Researcher: The target is a DUF3231 family protein from Sporolactobacillus: MPNVMEIAGSAIQRLGSFVDTQKLPITIGEAMSCWTYSAYLDGVIVHEQIALNTTKDRELLQLFKDAVQVARSHKKEVNEFMKQEGIVMPEGTQDKPVSDPDAIPNGVKFSDKELINTLQINLVAAMNECALFASESVRTDIGLMFFKFQVDKMLLGQQSKKLAQKKGWFQMPPAYNSPGLD

The starting design is a 69-residue minibinder: DAGLFATPEGRRKYSRLNSEINRYFFGGDGSLDDVLDAADDFLDFAAENPNVDADAVEELREYIEDVLS

Here is the predicted structure of the unmutated complex.
Amino acid sequence: MPNVMEIAGSAIQRLGSFVDTQKLPITIGEAMSCWTYSAYLDGVIVHEQIALNTTKDRELLQLFKDAVQVARSHKKEVNEFMKQEGIVMPEGTQDKPVSDPDAIPNGVKFSDKELINTLQINLVAAMNECALFASESVRTDIGLMFFKFQVDKMLLGQQSKKLAQKKGWFQMPPAYNSPGLD
Amino acid sequence: DAGLFATPEGRRKYSRLNSEINRYFFGGDGSLDDVLDAADDFLDFAAENPNVDADAVEELREYIEDVLS
């Protein structure tokens, strides 16, 4: 199976290359969408870096490496777009240094199940943010940029869902026993 | 340019795709086939847009199908 980053990078970049040659002025909503997504990615990267310092599971490590790489690629792309449009970038965050997973106190150490469940929640949130930002766009280039980001997050979401199922880290909803109406 | 996402048809098709994504990834009552069908429908619409590279749409369609299948 091709690497998510390699395929997403090549196909998605070409999708945006035929955007309207005459640019409309960016709307306040569109500028805020870019700023918000860039700031959101900082928080996502921090969580993913904490996960890289926490889990010893090789497959979960690879999933988080892929997730960090996608988030950094999106941040680079949206920040370059913001710079071209004259939008002030959000204040960044500092990278978490590489740390020893065995040195984490038990009261603050996330389990692999907790890490992947938080990743899944964050990926669904990103899919919905990108959907909102694309849906609100009037400029096709901005809408396509967020659609490309959404596809990357969706594909990571599927990889995360598959790994959670393979490892038994998902919570299967119990059968609903209707209490009945009084 | 009010081409892809800002037209009534584009909004309707993209809204359907997003509904299926949420049902599959969040709600648990969706199916991957429904996501793929809605994605195909939106991508067909996107490929008709002169500002969109139709060959890139086909590469993206194949990528989505390979990873989600």
């Amino acid at each position: 199976m091709p690497n998510v980053m390699e395929i997403a990078g090549s196909a998605i970049q070409r999708l945006g290359s035929f955007v309207d040659t005459q640019k409309l002025p960016i709307t306040i909503g569109e500028a805020m969408s870019c700023w918000t997504y860039s700031a959101y990615l900082d928080g996502v990267i921090v969580h993913e870096q904490i996960a890289l310092n926490t889990t010893k599971d090789r497959e979960l490590l690879q999933l988080f490496k892929d997730a960090v790489q996608v988030a950094r690629s999106h941040k680079k792309e949206v920040n370059e777009f913001m710079k071209q449009e004259g939008i002030v970038m959000p204040e960044g965050t500092q990278d978490k240094p590489v740390s020893d997973p065995d040195a984490i106190p038990n009261g603050v150490k996330f389990s692999d199940k907790e890490l992947i469940n938080t990743l899944q929640i964050n990926l669904v949130a990103a899919m919905n943010e990108c959907a909102l930002f694309a849906s609100e766009s009037v400029r096709t280039d901005i809408g396509l940029m967020f659609f490309k980001f959404q596809v990357d997050k969706m594909l990571l979401g599927q990889q995360s869902k598959k790994l959670a199922q393979k490892k038994g880290w998902f919570q299967m909803p119990p059968a609903y026993n209707s209490p009945g109406l009084d | 340019d009010a081409g892809l996402f800002a037209t009534p048809e584009g909004r309707r098709k993209y809204s359907r795709l997003n509904s299926e994504i949420n049902r599959y990834f969040f709600g648990g009552d969706g199916s991957l086939d429904d996501v793929l069908d809605a994605a195909d429908d939106f991508l067909d619409f996107a490929a008709e847009n002169p500002n969109v590279d139709a060959d890139a749409v086909e590469e993206l369609r194949e990528y989505i199908e390979d990873v989600l299948s």

How does it sit?

Modeller: It lies against a mostly helical surface. Phe5, in its opening loop, contacts target Ala134, Gly143, Leu144 and Phe147. From helix 1, Tyr14 and Asn18 hydrogen-bond to target Gln150, while Ile21 and Phe25 meet target Met154. Helix 2 touches target Phe147, and helix 3 covers target Val151 and Leu155. All structures and binding effects here are predictions, as none of these binders has been made or assayed.

Researcher: With that as the reference, what does Gly3→Ala + Leu68→Ile do?

Modeller: Predicted affinity is essentially unchanged. Position 3 still only grazes the target. Ile68 keeps target Met154 but loses packing against Leu155 and Gln158, apparently at little cost.

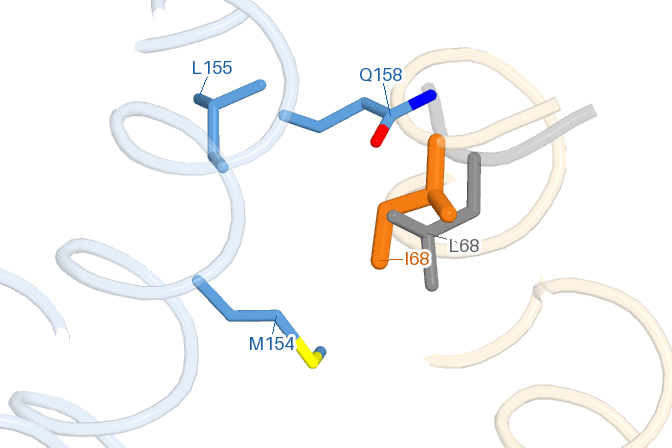
Leu68→Ile beside target Met154, Leu155 and Gln158, with the old side chain gray, the new one orange and target residues blue. Here and below, any dashes link polar atoms that lie close in one sampled model; the description keeps to bonds found in a majority of the models.

Researcher: And Tyr14→Asp + Tyr63→Trp?

Modeller: The modelled interface deteriorates sharply. Asp14 loses target Ala134, Phe147 and Gln150, while Trp63 shifts from target Leu155 toward Val4. Replacing a ring with a short, charged group on a largely nonpolar patch is a likely cause.

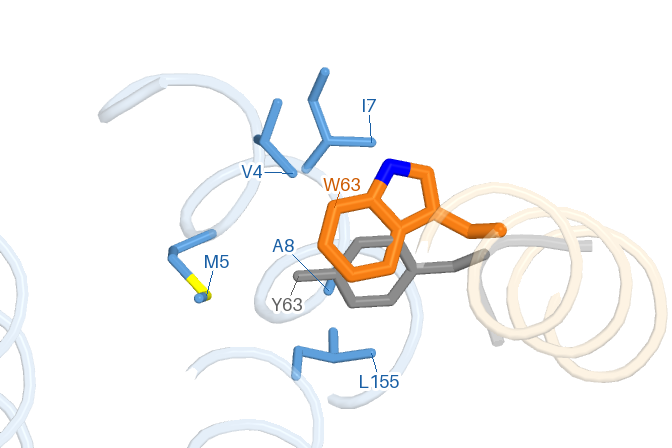
Tyr63→Trp near target Val4, Ile7, Ala8 and Leu155.

Researcher: What about Ala6→Gln + Asn51→Asp?

Modeller: Predicted affinity increases, and this mutant becomes the reference. Unlike alanine, Gln6 can hydrogen-bond through its side chain, reaching the target backbone at Ser135 and Ser137. Nearby, binder Leu4 gains a backbone hydrogen bond to target Thr140. Asp51 loosens its contact with target Val19, so the opening loop seems the likelier source of the gain.

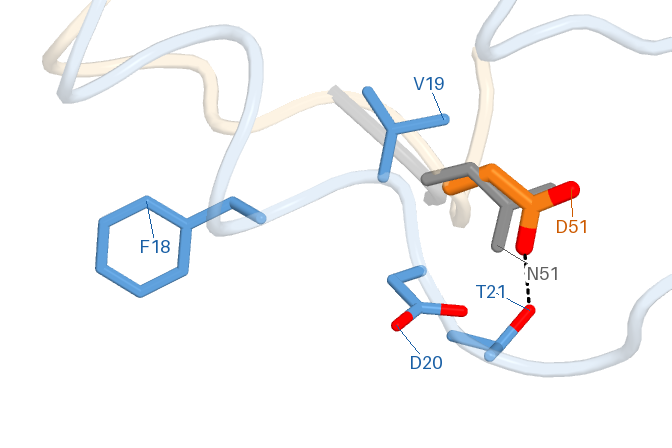
Asn51→Asp near target Phe18, Val19 and Asp20.

Researcher: How does Phe5→Tyr + Phe25→Gln + Phe26→Leu + Ile64→Tyr fare?

Modeller: Predicted affinity decreases greatly. Tyr5 bonds to the backbone of target Gly143 but leaves Leu144, and the loop's bond to target Thr140 disappears. Gln25 loses target Gly157 and Gln158, and Tyr64 gives up packing against target Val151 and Met154. Lost hydrophobic contact probably outweighs the new hydrogen bonds.

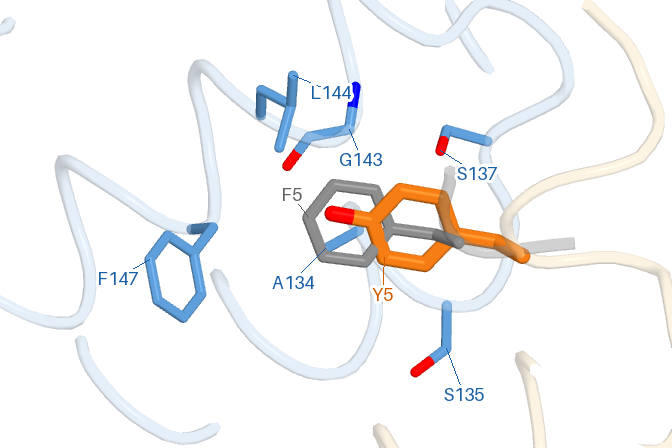
Phe5→Tyr among target Ala134, Gly143 and Leu144.

Researcher: Tyr24→Phe + Val67→Arg?

Modeller: The modelled interface holds level. Phe24 lacks the hydroxyl to bond with target Gln158 but still rests against it, and Arg67 keeps target Leu155, presumably through its aliphatic stem.

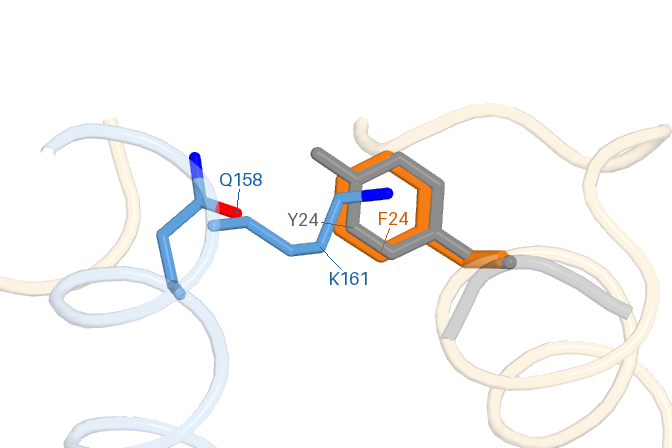
Tyr24→Phe beside target Gln158 and Lys161.

Researcher: What happens with Ile21→Trp + Leu68→Tyr?

Modeller: Predicted affinity decreases. Trp21 still meets target Met154, but Tyr68 loses both that residue and Leu155, and binder Asn22 no longer bonds to target Asn128. The rings may be too bulky together.

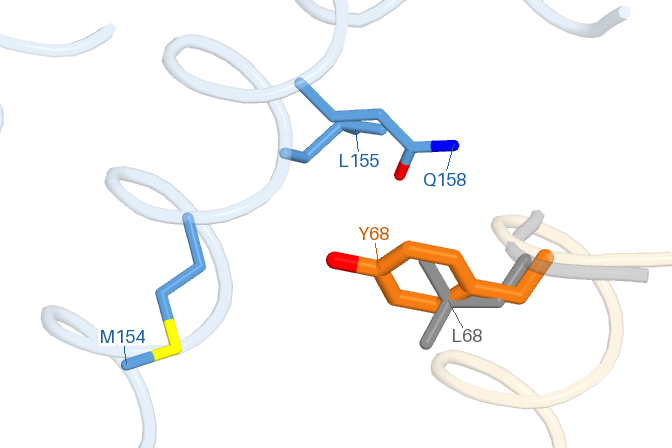
Leu68→Tyr near target Met154, Leu155 and Gln158, with the old binder overlaid on the new pose.

Researcher: And Phe5→Leu + Leu17→Lys + Leu43→Met + Glu59→Lys?

Modeller: The modelled interface deteriorates severely. Leu5 trades the ring's contacts for target Ser135 alone, and the loop loses bonds to target Thr140 and Ser135. Lys59 replaces a salt bridge to target Arg14 with a like charge. A new bond from Lys17 to target Gln150 evidently cannot compensate.

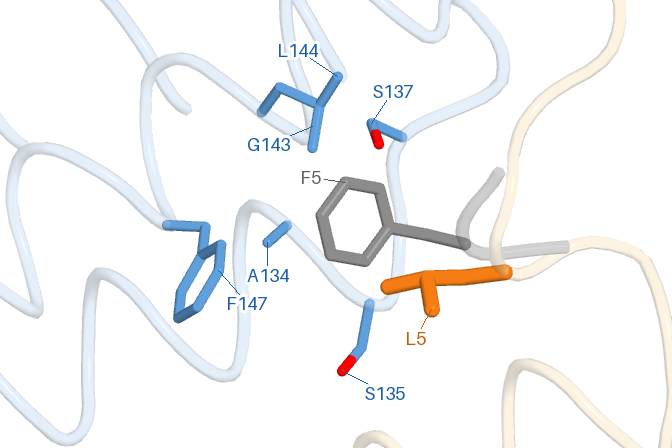
Phe5→Leu among target Ala134, Ser135, Gly143 and Leu144.

Researcher: What of Leu4→Phe + Gln6→Ala + Tyr14→Phe + Ser31→Asp?

Modeller: There is a large decrease in predicted affinity. The loop's hydrogen bonds to target Ser135, Ser137 and Thr140 vanish, and Phe14 cannot bond to target Gln150. Position 31 stays off the interface. An unanchored loop is a plausible explanation.

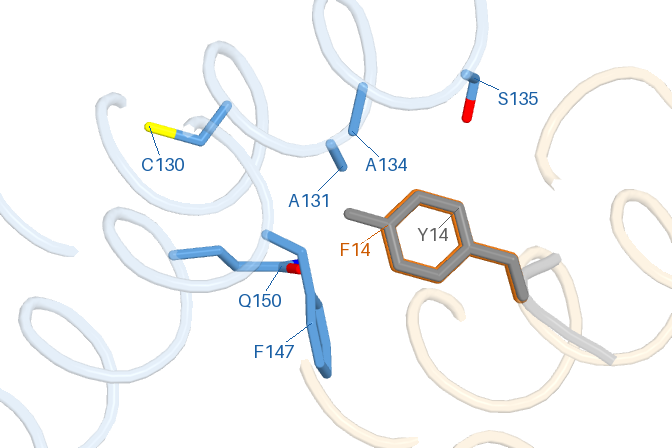
Tyr14→Phe near target Ala131, Phe147 and Gln150.

Researcher: Tyr14→His + Tyr24→Arg?

Modeller: The modelled interface deteriorates. His14 keeps the bond to target Gln150 but no longer covers Ala134. Arg24 keeps the bond to target Gln158 but brings positive charge close to Lys161. Either change could be responsible.

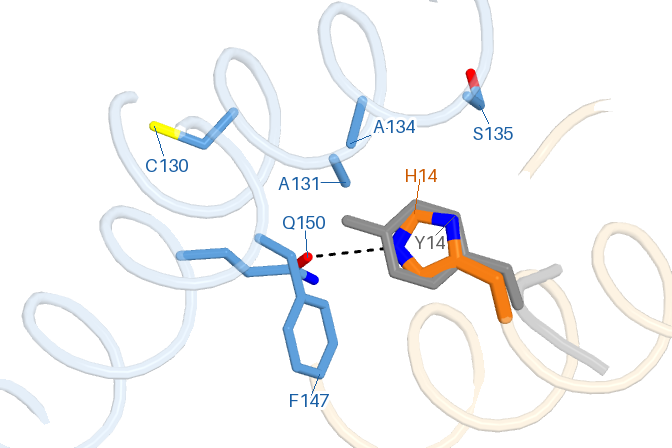
Tyr14→His near target Ala134, Phe147 and Gln150.

Researcher: How about Tyr63→Trp + Leu68→Met?

Modeller: Predicted affinity stays about the same. Trp63 retains target Ile7 and Leu155 while losing Ala8 and Val151. Flexible Met68 preserves leucine's packing and adds a backbone bond to target Gln158. Tolerance of Trp63 here points to Asp14 as the trouble in their earlier pairing.

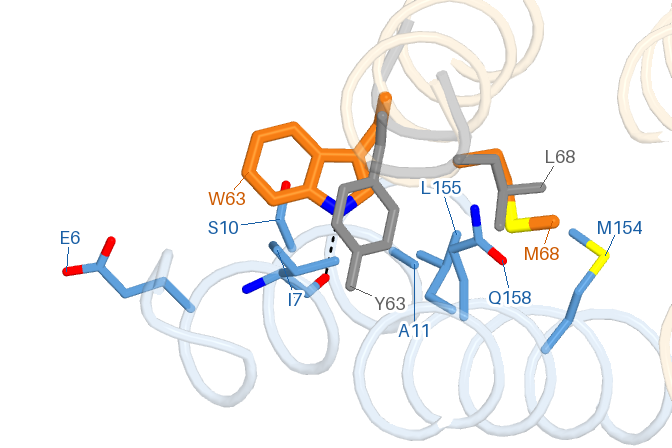
Tyr63→Trp + Leu68→Met near target Ile7, Met154, Leu155 and Gln158.

Researcher: Tyr14→Arg + Asp51→Arg + Glu59→Met + Tyr63→Gly?

Modeller: Predicted affinity decreases steeply. Binder Arg14 bonds to target Gln150 but has none of the ring's packing. Met59 cannot form the salt bridge to the target's own Arg14, and Gly63 has no side chain to make contact. These losses probably add up.

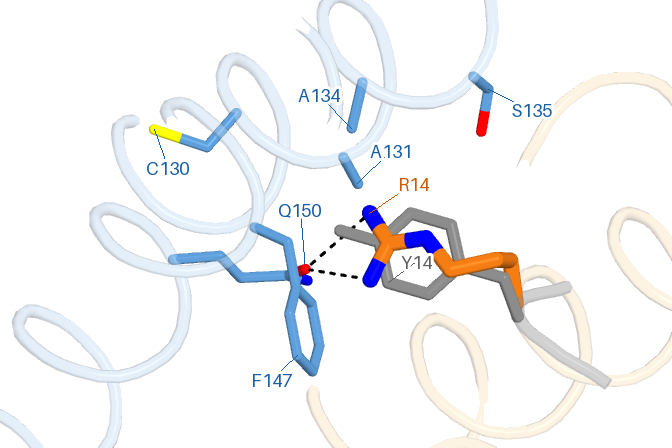
Tyr14→Arg near target Ala134, Phe147 and Gln150.

Researcher: What does Tyr14→Phe + Asp40→Glu + Glu59→Asp + Tyr63→Phe give?

Modeller: The modelled interface deteriorates, although each mutation is conservative. Phe14 loses target Gln150, the shorter Asp59 loses the salt bridge to target Arg14, and Phe63 exchanges target Ala8 and Val151 for Ala11. Position 40 makes no lasting contact. No single cause stands out.

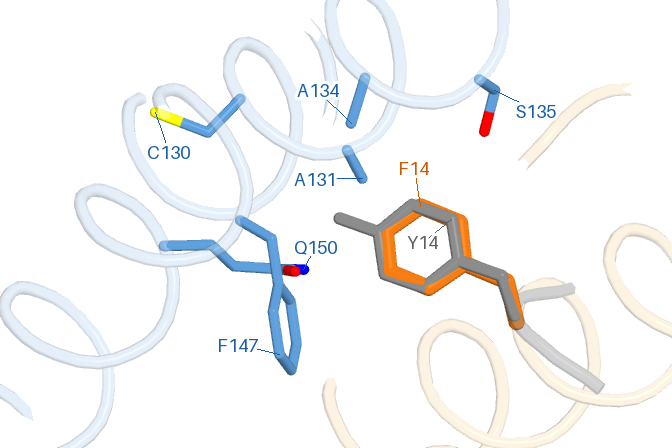
Tyr14→Phe beside target Ala134, Ser135 and Gln150.

Researcher: And Leu4→Phe + Phe5→Leu + Tyr14→Phe + Asp51→Asn?

Modeller: Predicted affinity decreases by a wide margin. Phe4 lacks the backbone bond to target Thr140, Leu5 keeps only target Ala134, and Phe14 again loses target Gln150. Asn51 remains peripheral. Leucine seems too small to span the phenylalanine's site.

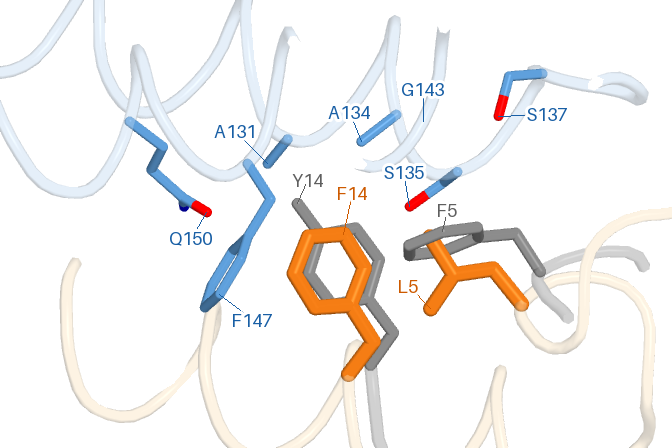
Tyr14→Phe + Phe5→Leu among target Ala134, Gly143, Phe147 and Gln150.

Researcher: Gly3→Tyr + Tyr24→Glu?

Modeller: Predicted affinity hardly moves. Tyr3 gains packing against target Leu24 and Val138, while Glu24 gives up target Gln158 for a salt bridge to Lys161. The added contacts bring no clear net benefit.

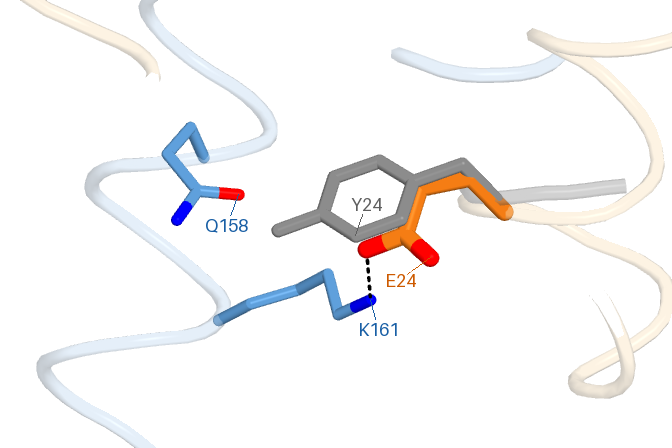
Tyr24→Glu beside target Gln158 and Lys161.

Researcher: What about Phe5→Tyr + Asp53→Ala?

Modeller: The modelled interface deteriorates greatly. Ala53 keeps target Phe18, whereas Tyr5 again bonds to target Gly143 and leaves Leu144, and the loop's bond to target Thr140 goes. Accommodating the hydroxyl may displace the loop.

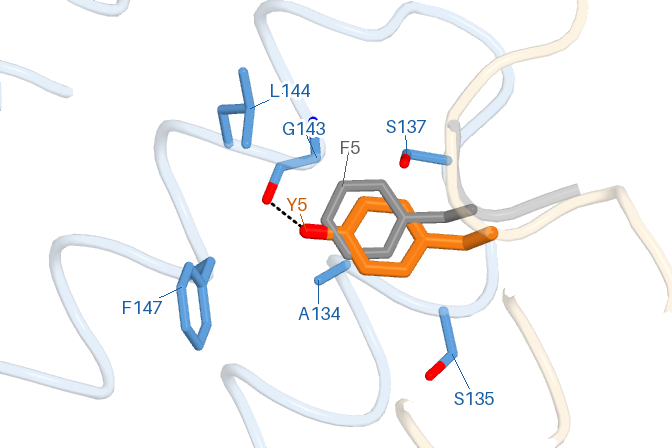
Phe5→Tyr near target Ser135, Gly143 and Leu144.

Researcher: And Leu4→Val + Tyr14→Phe + Phe25→Tyr + Ala39→Ser?

Modeller: The modelled interface improves, making this mutant the reference. Val4 keeps the backbone bond to target Thr140, binder Phe5 and Val52 now touch that threonine, and Gly3 pairs backbone to backbone with target Val138. Tyr25 exchanges target Met154 and Gln158 for Val124 and Lys161, with a backbone bond to the lysine. Ser39 only brushes target Phe147. Phe14 loses target Gln150 and Ala131, so the tyrosine hydroxyl is dispensable here. A better seated loop and Tyr25 may both contribute, but neither is isolated.

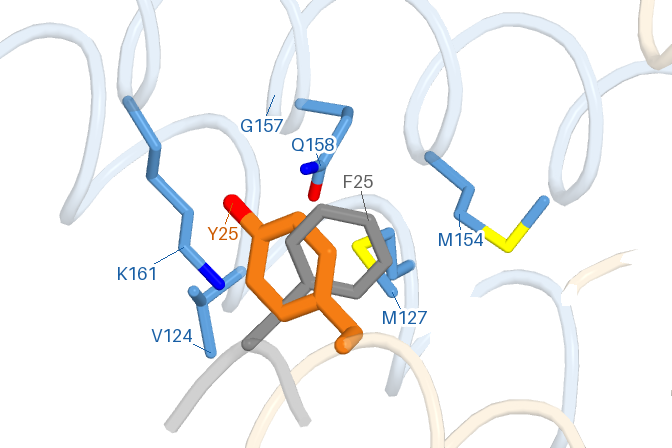
Phe25→Tyr among target Val124, Met127, Gly157 and Lys161.

Researcher: Which design is best overall?

Modeller: The predictions favor this one: DAGVFQTPEGRRKFSRLNSEINRYYFGGDGSLDDVLDASDDFLDFAAENPDVDADAVEELREYIEDVLS

It carries Leu4→Val + Ala6→Gln + Tyr14→Phe + Phe25→Tyr + Ala39→Ser + Asn51→Asp. Its predicted affinity exceeds the starting design's, and its interface is modelled with confidence.

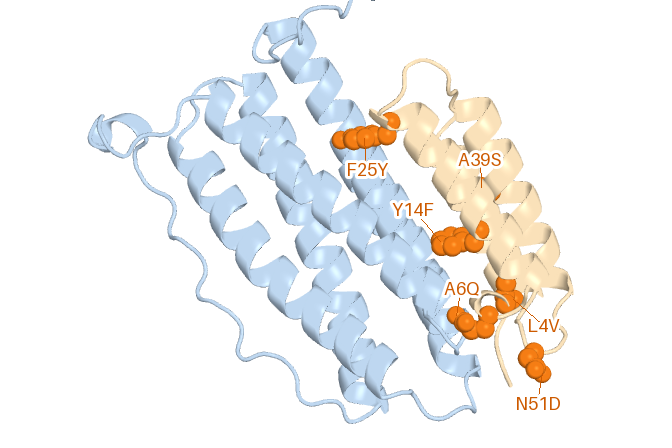
The final complex, with the target pale blue, the binder pale orange and side chains that differ from the start as orange spheres.

Researcher: So what does this target want from a binder?

Modeller: Above all, the predictions favor an anchored opening loop: an aliphatic residue at position 4, Phe5 against target Ala134, Gly143 and Leu144, and Gln6 bonding to the target backbone. Every mutant that loses the bond to target Thr140 shows a large predicted decrease.

They also favor tyrosine or phenylalanine at binder position 14, over target Ala134 and Phe147, and at position 25, by target Met127 and Gly157. Aliphatic side chains at binder positions 21, 64 and 68 suit the nonpolar stretch around target Val151 and Met154. Binder positions 3, 24 and 67 are more permissive, though positive charge beside target Lys161 looks unhelpful.

They disfavor replacing the binder's Phe5 or Glu59, putting phenylalanine at 4, placing charged residues or histidine at 14, and adding bulky rings at 21, 64 or 68. Because the mutations all come in combination, each of these preferences is an inference.